Q: The target is a HicB family antitoxin of a type II toxin-antitoxin system, from a Polyangiaceae bacterium.

Its sequence is: MKSGRGVRVVRQDDGKLAARLPGRPECVGYGTTDVEAIAELFAVRTELEGHDAPRLRPADDGGWWAESARHPGCTARGETPAEAIAAVRRMEERWR

The starting design, a 93-residue minibinder, is: SNEETTELYVVEVGEEGETRILEVKLGNNEVTVYILKIEKVGDIYDVTVEVEVDEDSDLSDADIFALVAAVLHLYLDIPNARVPLVIRRIKKR

Backbone model:
């Protein structure tokens, strides 16, 4: 396809920006600029498409839980998917 | 002056030899991305890229690196690459 689908960046009520791809609600990046939000989006997508991608789920308080694919029970919470993934990667380092 | 939704668009506008040329638009910013070479060495992609951007653009070099990474991921399905990148800031008319 010669023209590609774009990322949509939507300004939230608090002024922060959210960058999303269609069809993947956990694949979202945040920032104070559109480029910052897009950068976080693709960092999250890279992690979720990589080998041994962590599993994400929404937390009851509006944040996210990430569970390690390599270490059952290794979980971490973050305010955003990117933060939850980063947190679980740090937990994995300490697992050993 | 206020933008409520912004889209990142990538359009391949042509080829010159082995070079692929993409136009990338993000709001009022337009970046021309020249993909000069894609080489896979082992498990790592090595993608040589040159970028042209308006000298009046408010995109930093870090912004441009991030946009190039997004473009490689989105348009070429290369999510993890080493990118030797040259950024040229030029006057556009």
């Amino acid at each position: 396809m010669k023209s590609g689908r774009g990322v949509r960046v939507v300004r939230q009520d608090d002024g922060k920006l959210a960058a999303r791809l269609p069809g993947r609600p956990e694949c979202v990046g945040y920032g104070t600029t559109d480029v910052e939000a897009i950068a976080e989006l693709f960092a999250v997508r890279t992690e979720l498409e990589g080998h041994d991608a962590p599993r994400l789920r929404p937390a009851d308080d509006g944040g996210w839980w990430a569970e390690s694919a390599r270490h059952p029970g290794c979980t971490a919470r973050g305010e955003t998917p990117a933060e939850a993934i980063a947190a679980v990667r740090r937990m994995e380092e300490r697992w050993r | 002056s206020n933008e409520e939704t912004t889209e990142l668009y990538v359009v391949e506008v042509g080829e010159e030899g082995e070079t692929r040329i993409l136009e990338v638009k993000l709001g009022n910013n337009e970046v021309t991305v020249y993909i000069l070479k894609i080489e896979k060495v082992g498990d790592i992609y090595d993608v040589t890229v040159e970028v042209e951007v308006d000298e009046d653009s408010d995109l930093s070099d870090a912004d441009i690196f991030a946009l190039v990474a997004a473009v490689l991921h989105l348009y070429l399905d290369i999510p993890n690459a080493r990118v030797p990148l040259v950024i040229r800031r030029i006057k556009k008319r």

How does it sit?

A: Its first strand pairs with the target's, with backbone hydrogen bonds from binder T6, L8 and V10 to target V9, V7 and G4. Its first helix lies against a target helix, with binder D63 and L67 on target V35, and binder A70, H73 and L74 around target F42. All structures and changes in binding here are computed, not measured.

Q: What does the binder mutation E7→D do?

A: Predicted binding is much stronger, making this candidate the running best. The shorter aspartate keeps the salt bridge to target R8 but no longer lies against it. Binder L74 gains contact with target G6, while binder Y75 loses a hydrogen bond to target M1. A less flexible acid may make the charge pair cheaper to hold.

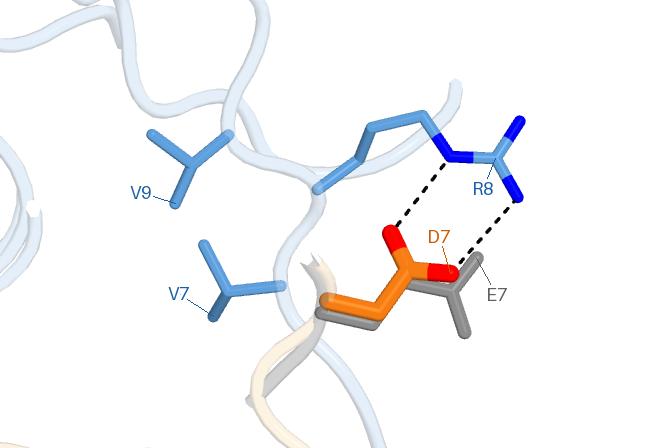
E7→D, with the old side chain in gray, the new in orange, and target V7, R8 and V9 in blue. Each close-up shows one of several predicted models, with close polar atoms joined by dashes; the text goes by what most predictions agree on, which may be fewer bonds.

Q: And Y9→N, on the same strand?

A: Predicted binding is essentially unchanged, so the running best stays. Either side chain only grazes target R5 and G6. A backbone hydrogen bond appears from binder P79 to target T46, perhaps offsetting lost contacts of binder L67 with target V35 and binder H73 with target T46.

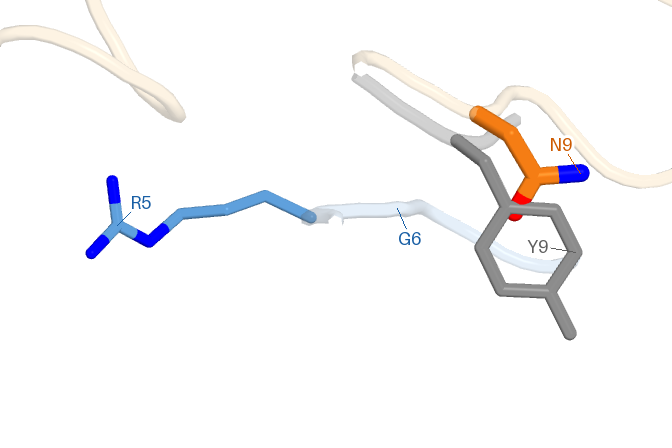
Y9→N beside target R5 and G6.

Q: What about L8→F?

A: The calculation favors it, and it is carried forward. Phenylalanine keeps the backbone bond to target V7 and, like leucine, rests against target V7 and I38. The larger ring plausibly fills this hydrophobic space between strand and helix better.

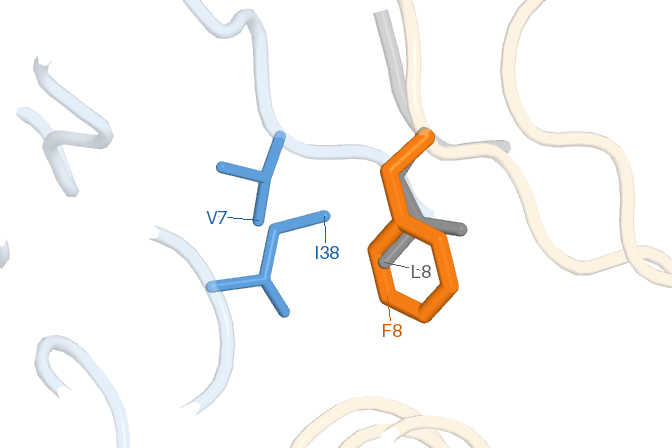
L8→F with target V7 and I38.

Q: How does T5→M/F8→W fare?

A: It is strongly disfavored and is dropped. Binder T5 had lain against target R8 and V10, and binder F8 against target V7 and I38, but this candidate cannot be placed reliably. Tryptophan may be too bulky, though either mutation could be responsible.

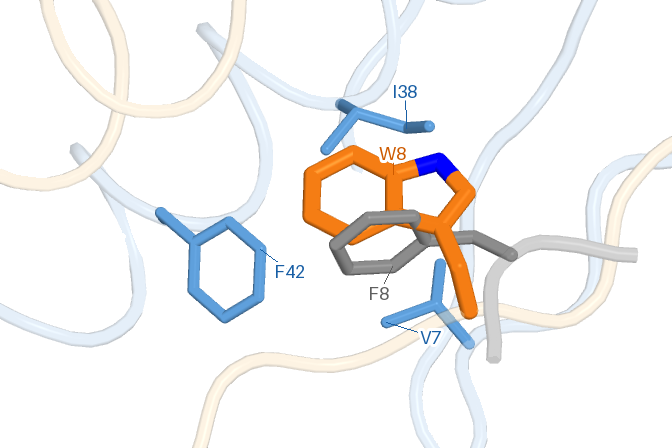
F8→W among target V7, I38 and F42.

Q: What happens with E12→N?

A: Predicted binding is far weaker, so E12 stays. This strand residue only brushes target S3, yet the candidate has no dependable binding mode. The contacts do not explain it.

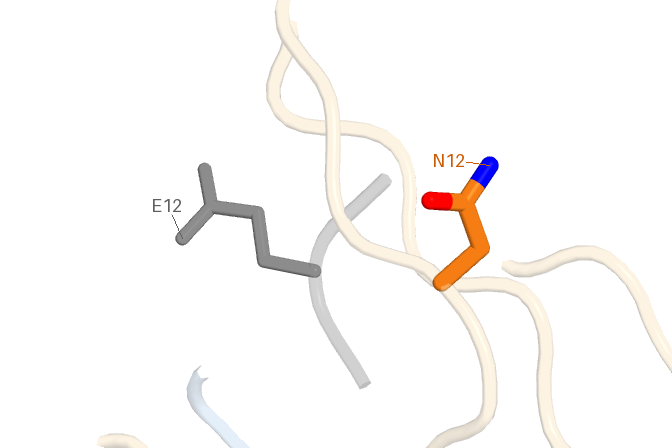
E12→N laid onto the earlier pose, with no target residue near enough to draw.

Q: And E4→A/V10→R?

A: The calculation strongly disfavors the pair, and neither is kept. In the running best, loop residue E4 makes a backbone bond and a salt bridge with target R11, while binder V10 now pairs with target R5. Alanine cannot make that bridge, and arginine brings like charges close, but the new arrangement is too uncertain to tell which matters.

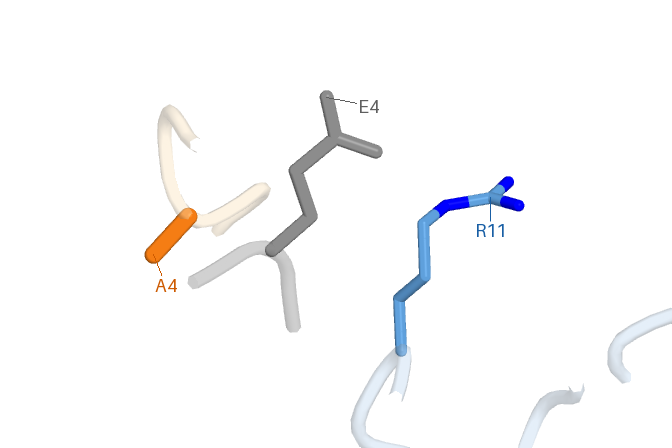
E4→A laid onto the earlier pose, near target R11.

Q: What does L74→Q do in the helix?

A: It weakens predicted binding greatly and is discarded. Leucine contacts target R5, G6, V7 and F42, and its backbone bonds to that arginine. With glutamine, no trustworthy placement emerges. A polar amide probably suits this largely nonpolar junction poorly.

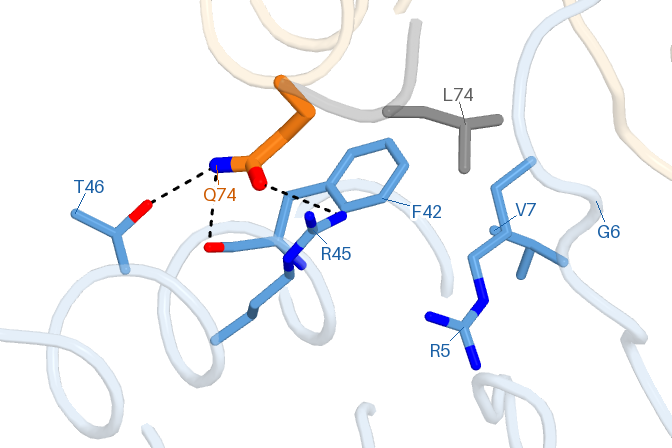
L74→Q with target R5, G6, V7 and F42.

Q: How about V10→W/L59→N?

A: This candidate is heavily disfavored, leaving the running best in place. Binder V10 had paired with target R5, and binder loop residue L59 had lightly touched target V35. The new complex is unresolved, so added bulk on the strand cannot be separated from added polarity in the loop.

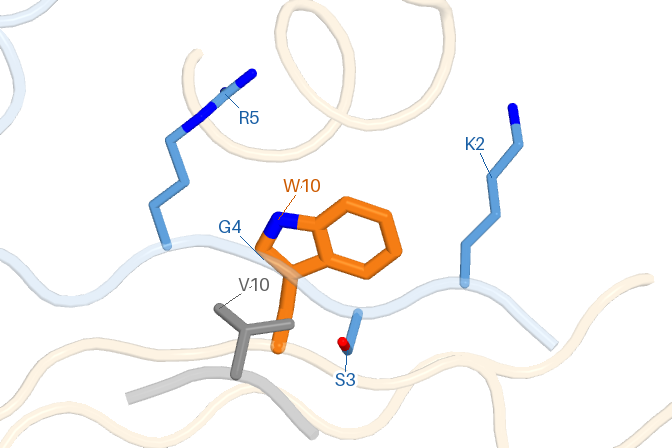
V10→W near target K2, S3, G4 and R5.

Q: What comes of D7→E/H73→E/N80→V?

A: Much weaker predicted binding, and none is retained. Binder position 7 loses its salt bridge to target R8. At binder position 73, glutamate still meets target F42 and gains a backbone bond to target R45, but loses histidine's packing against target R45 and T46. Binder loop position 80 loses a faint touch on target T46. Contacts also vanish between binder L74 and target V7, and from binder Y75 and D77 to target R5. The losses are too widespread to assign to one mutation.

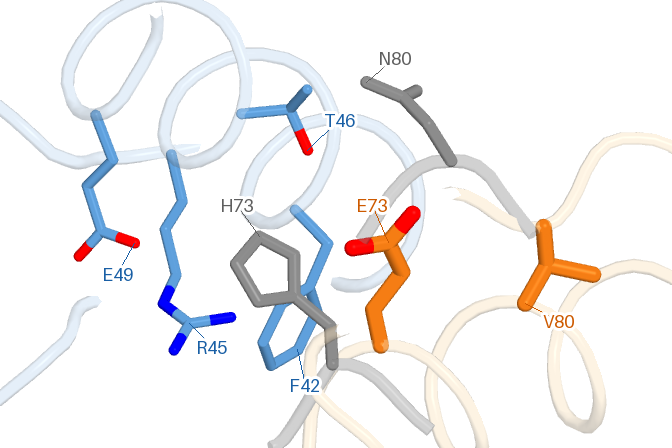
H73→E/N80→V with target F42, R45, T46 and E49.

Q: And L59→E?

A: The calculation disfavors it sharply, so leucine remains. Its slight contact with target V35 disappears, while binder H73 gains a backbone bond to target R45. That hardly explains so large an effect, though a charge might unsettle the binder's loop.

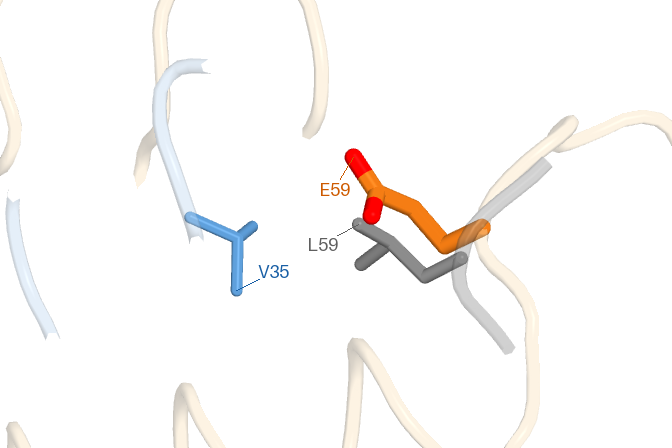
L59→E near target V35.

Q: What does V10→R do alone?

A: Predicted binding is far weaker, and it is rejected. Where valine paired with the backbone of target R5, there is now no reliable arrangement. This mutation could account for the E4→A/V10→R outcome, leaving the alanine's effect unknown.

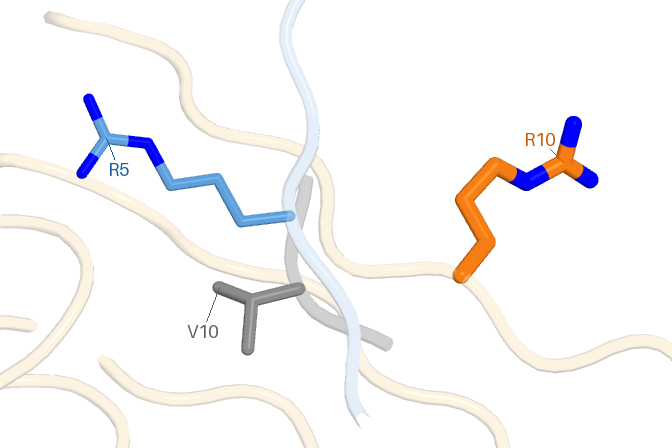
V10→R laid onto the earlier pose, beside target R5.

Q: And the opposite charge, V10→E?

A: It too is strongly disfavored and set aside, again with no clear placement. Repulsion from target R5 cannot explain both charges. More likely, compact, nonpolar, beta-branched valine supports the strand shape that backbone pairing needs.

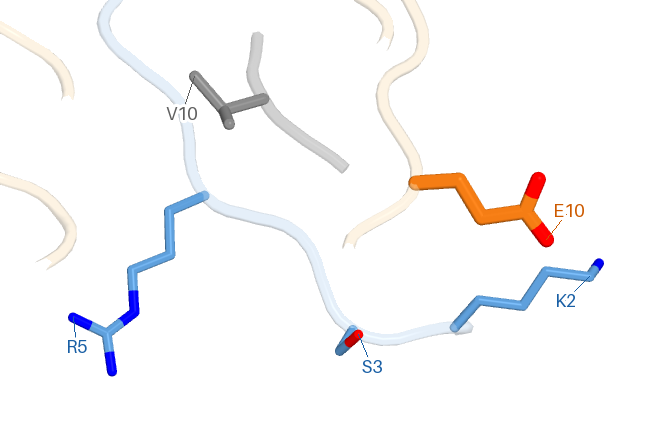
V10→E laid onto the earlier pose, near target K2, S3 and R5.

Q: What about E4→N/Y9→F?

A: Predicted binding is stronger, and both join the running best. Asparagine keeps the backbone bond to target R11 without the salt bridge, so that bridge appears dispensable. Phenylalanine lies against target G4 and R5, as tyrosine does by this stage. The contacts do not reveal which mutation helps.

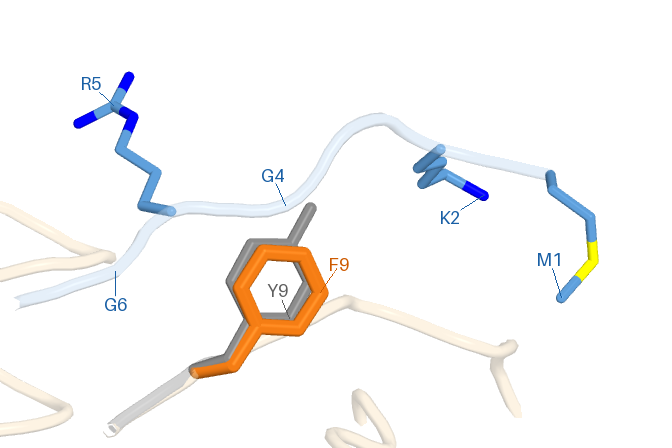
Y9→F with target G4, R5 and G6.

Q: How does V11→E/E55→P/A66→K fare?

A: It is favored by the calculation and becomes the running best. On the binder's helix, lysine settles against target V35 and A39, which alanine scarcely reached. On the strand, glutamate touches target G4 less than valine did, and loop position 55 has no lasting target contact either way. Lysine's long hydrocarbon stem may supply the gain, but no candidate isolates it.

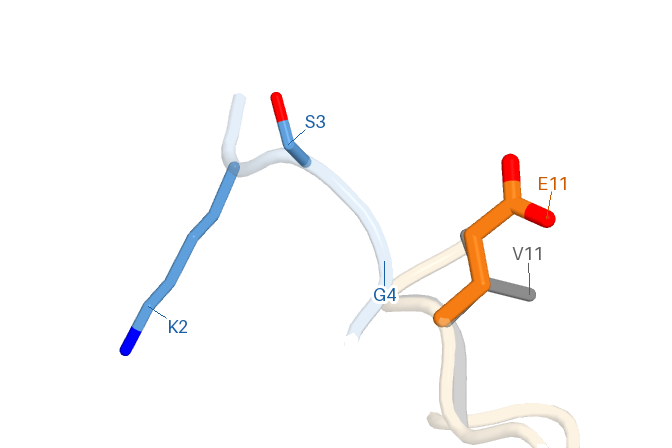
V11→E near target K2, S3 and G4.

Q: And T48→D/H73→E/Y75→F?

A: Predicted binding is weaker, so none is adopted. Replacing binder H73 gives up its hydrogen bond to target E49 and its packing against target R45 and T46, although hydrogen bonds to those two appear. Binder position 75 still meets target R5, and binder position 48, on the fourth strand, has no steady target contact. Histidine's loss is a likely but unproven cause.

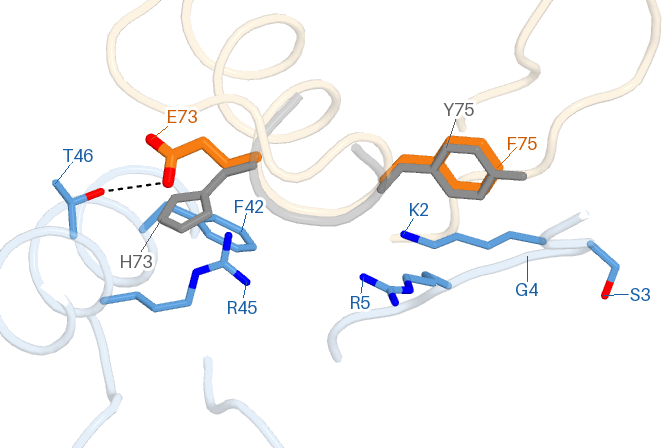
H73→E/Y75→F with target R5, F42, R45 and T46.

Q: What does A70→L do?

A: The calculation strongly disfavors it, and alanine stays. Alanine sits against target F42, whereas leucine meets target I38 and A39 instead. Binder T6 loses a hydrogen bond to target D34, and binder D63 and K66 lose contact with target V35 and A39, respectively. The extra bulk seems to shift the helix from its seat.

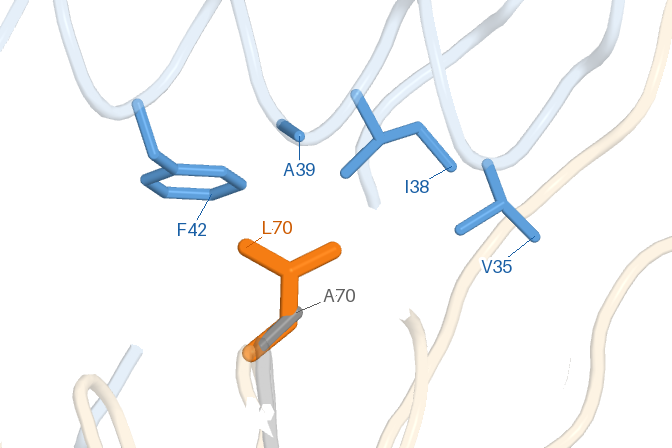
A70→L with the old binder laid onto the new pose, among target V35, I38, A39 and F42.

Q: And L67→K?

A: Predicted binding weakens greatly, and the mutation is not kept. This helix leucine covers target V35, and with lysine the binder's position is uncertain. Burying a charge against valine is probably costly.

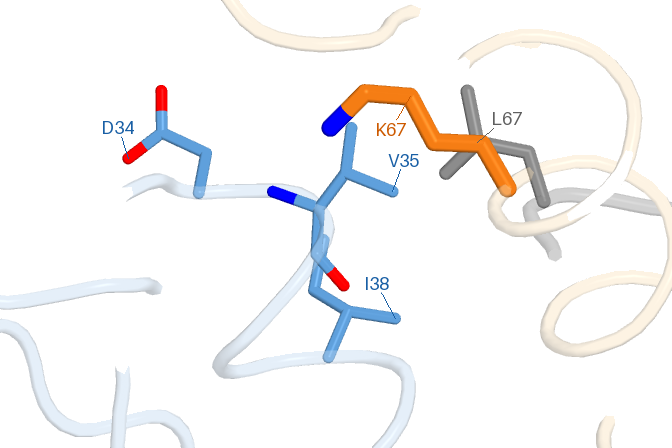
L67→K laid onto the earlier pose, near target D34, V35 and I38.

Q: Which design comes out best overall?

A: The one carrying E4→N/E7→D/L8→F/Y9→F/V11→E/E55→P/A66→K. Its predicted binding is much stronger than the starting design's, and its interface is modelled with confidence.

Its sequence is: SNENTTDFFVEEVGEEGETRILEVKLGNNEVTVYILKIEKVGDIYDVTVEVEVDPDSDLSDADIFKLVAAVLHLYLDIPNARVPLVIRRIKKR

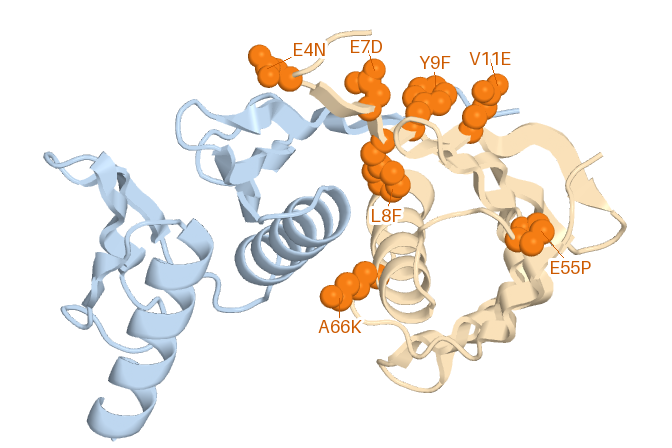
The final complex, with the target pale blue, the binder pale orange, and side chains that differ from the start as orange spheres.

Q: So what does this target want from a binder?

A: The predictions favor a strand that pairs with the target's backbone through binder positions 4, 6, 8 and 10. Along it, they favor a short acid at 7 for target R8, phenylalanine at 8 for target V7 and I38, and valine at 10.

On the binder's helix, they favor leucine at 67 over target V35, small alanine at 70 against target F42, and leucine at 74 between the target's strand and helix. Histidine at 73 and lysine at 66 also look suitable, as do asparagine at 4 and phenylalanine at 9, though that evidence comes from combined mutations.

They disfavor charge at binder positions 10, 59 and 67, bulk at 70 and polarity at 74. They also favor keeping binder E12 and L59, so a residue with little target contact is not necessarily free to change.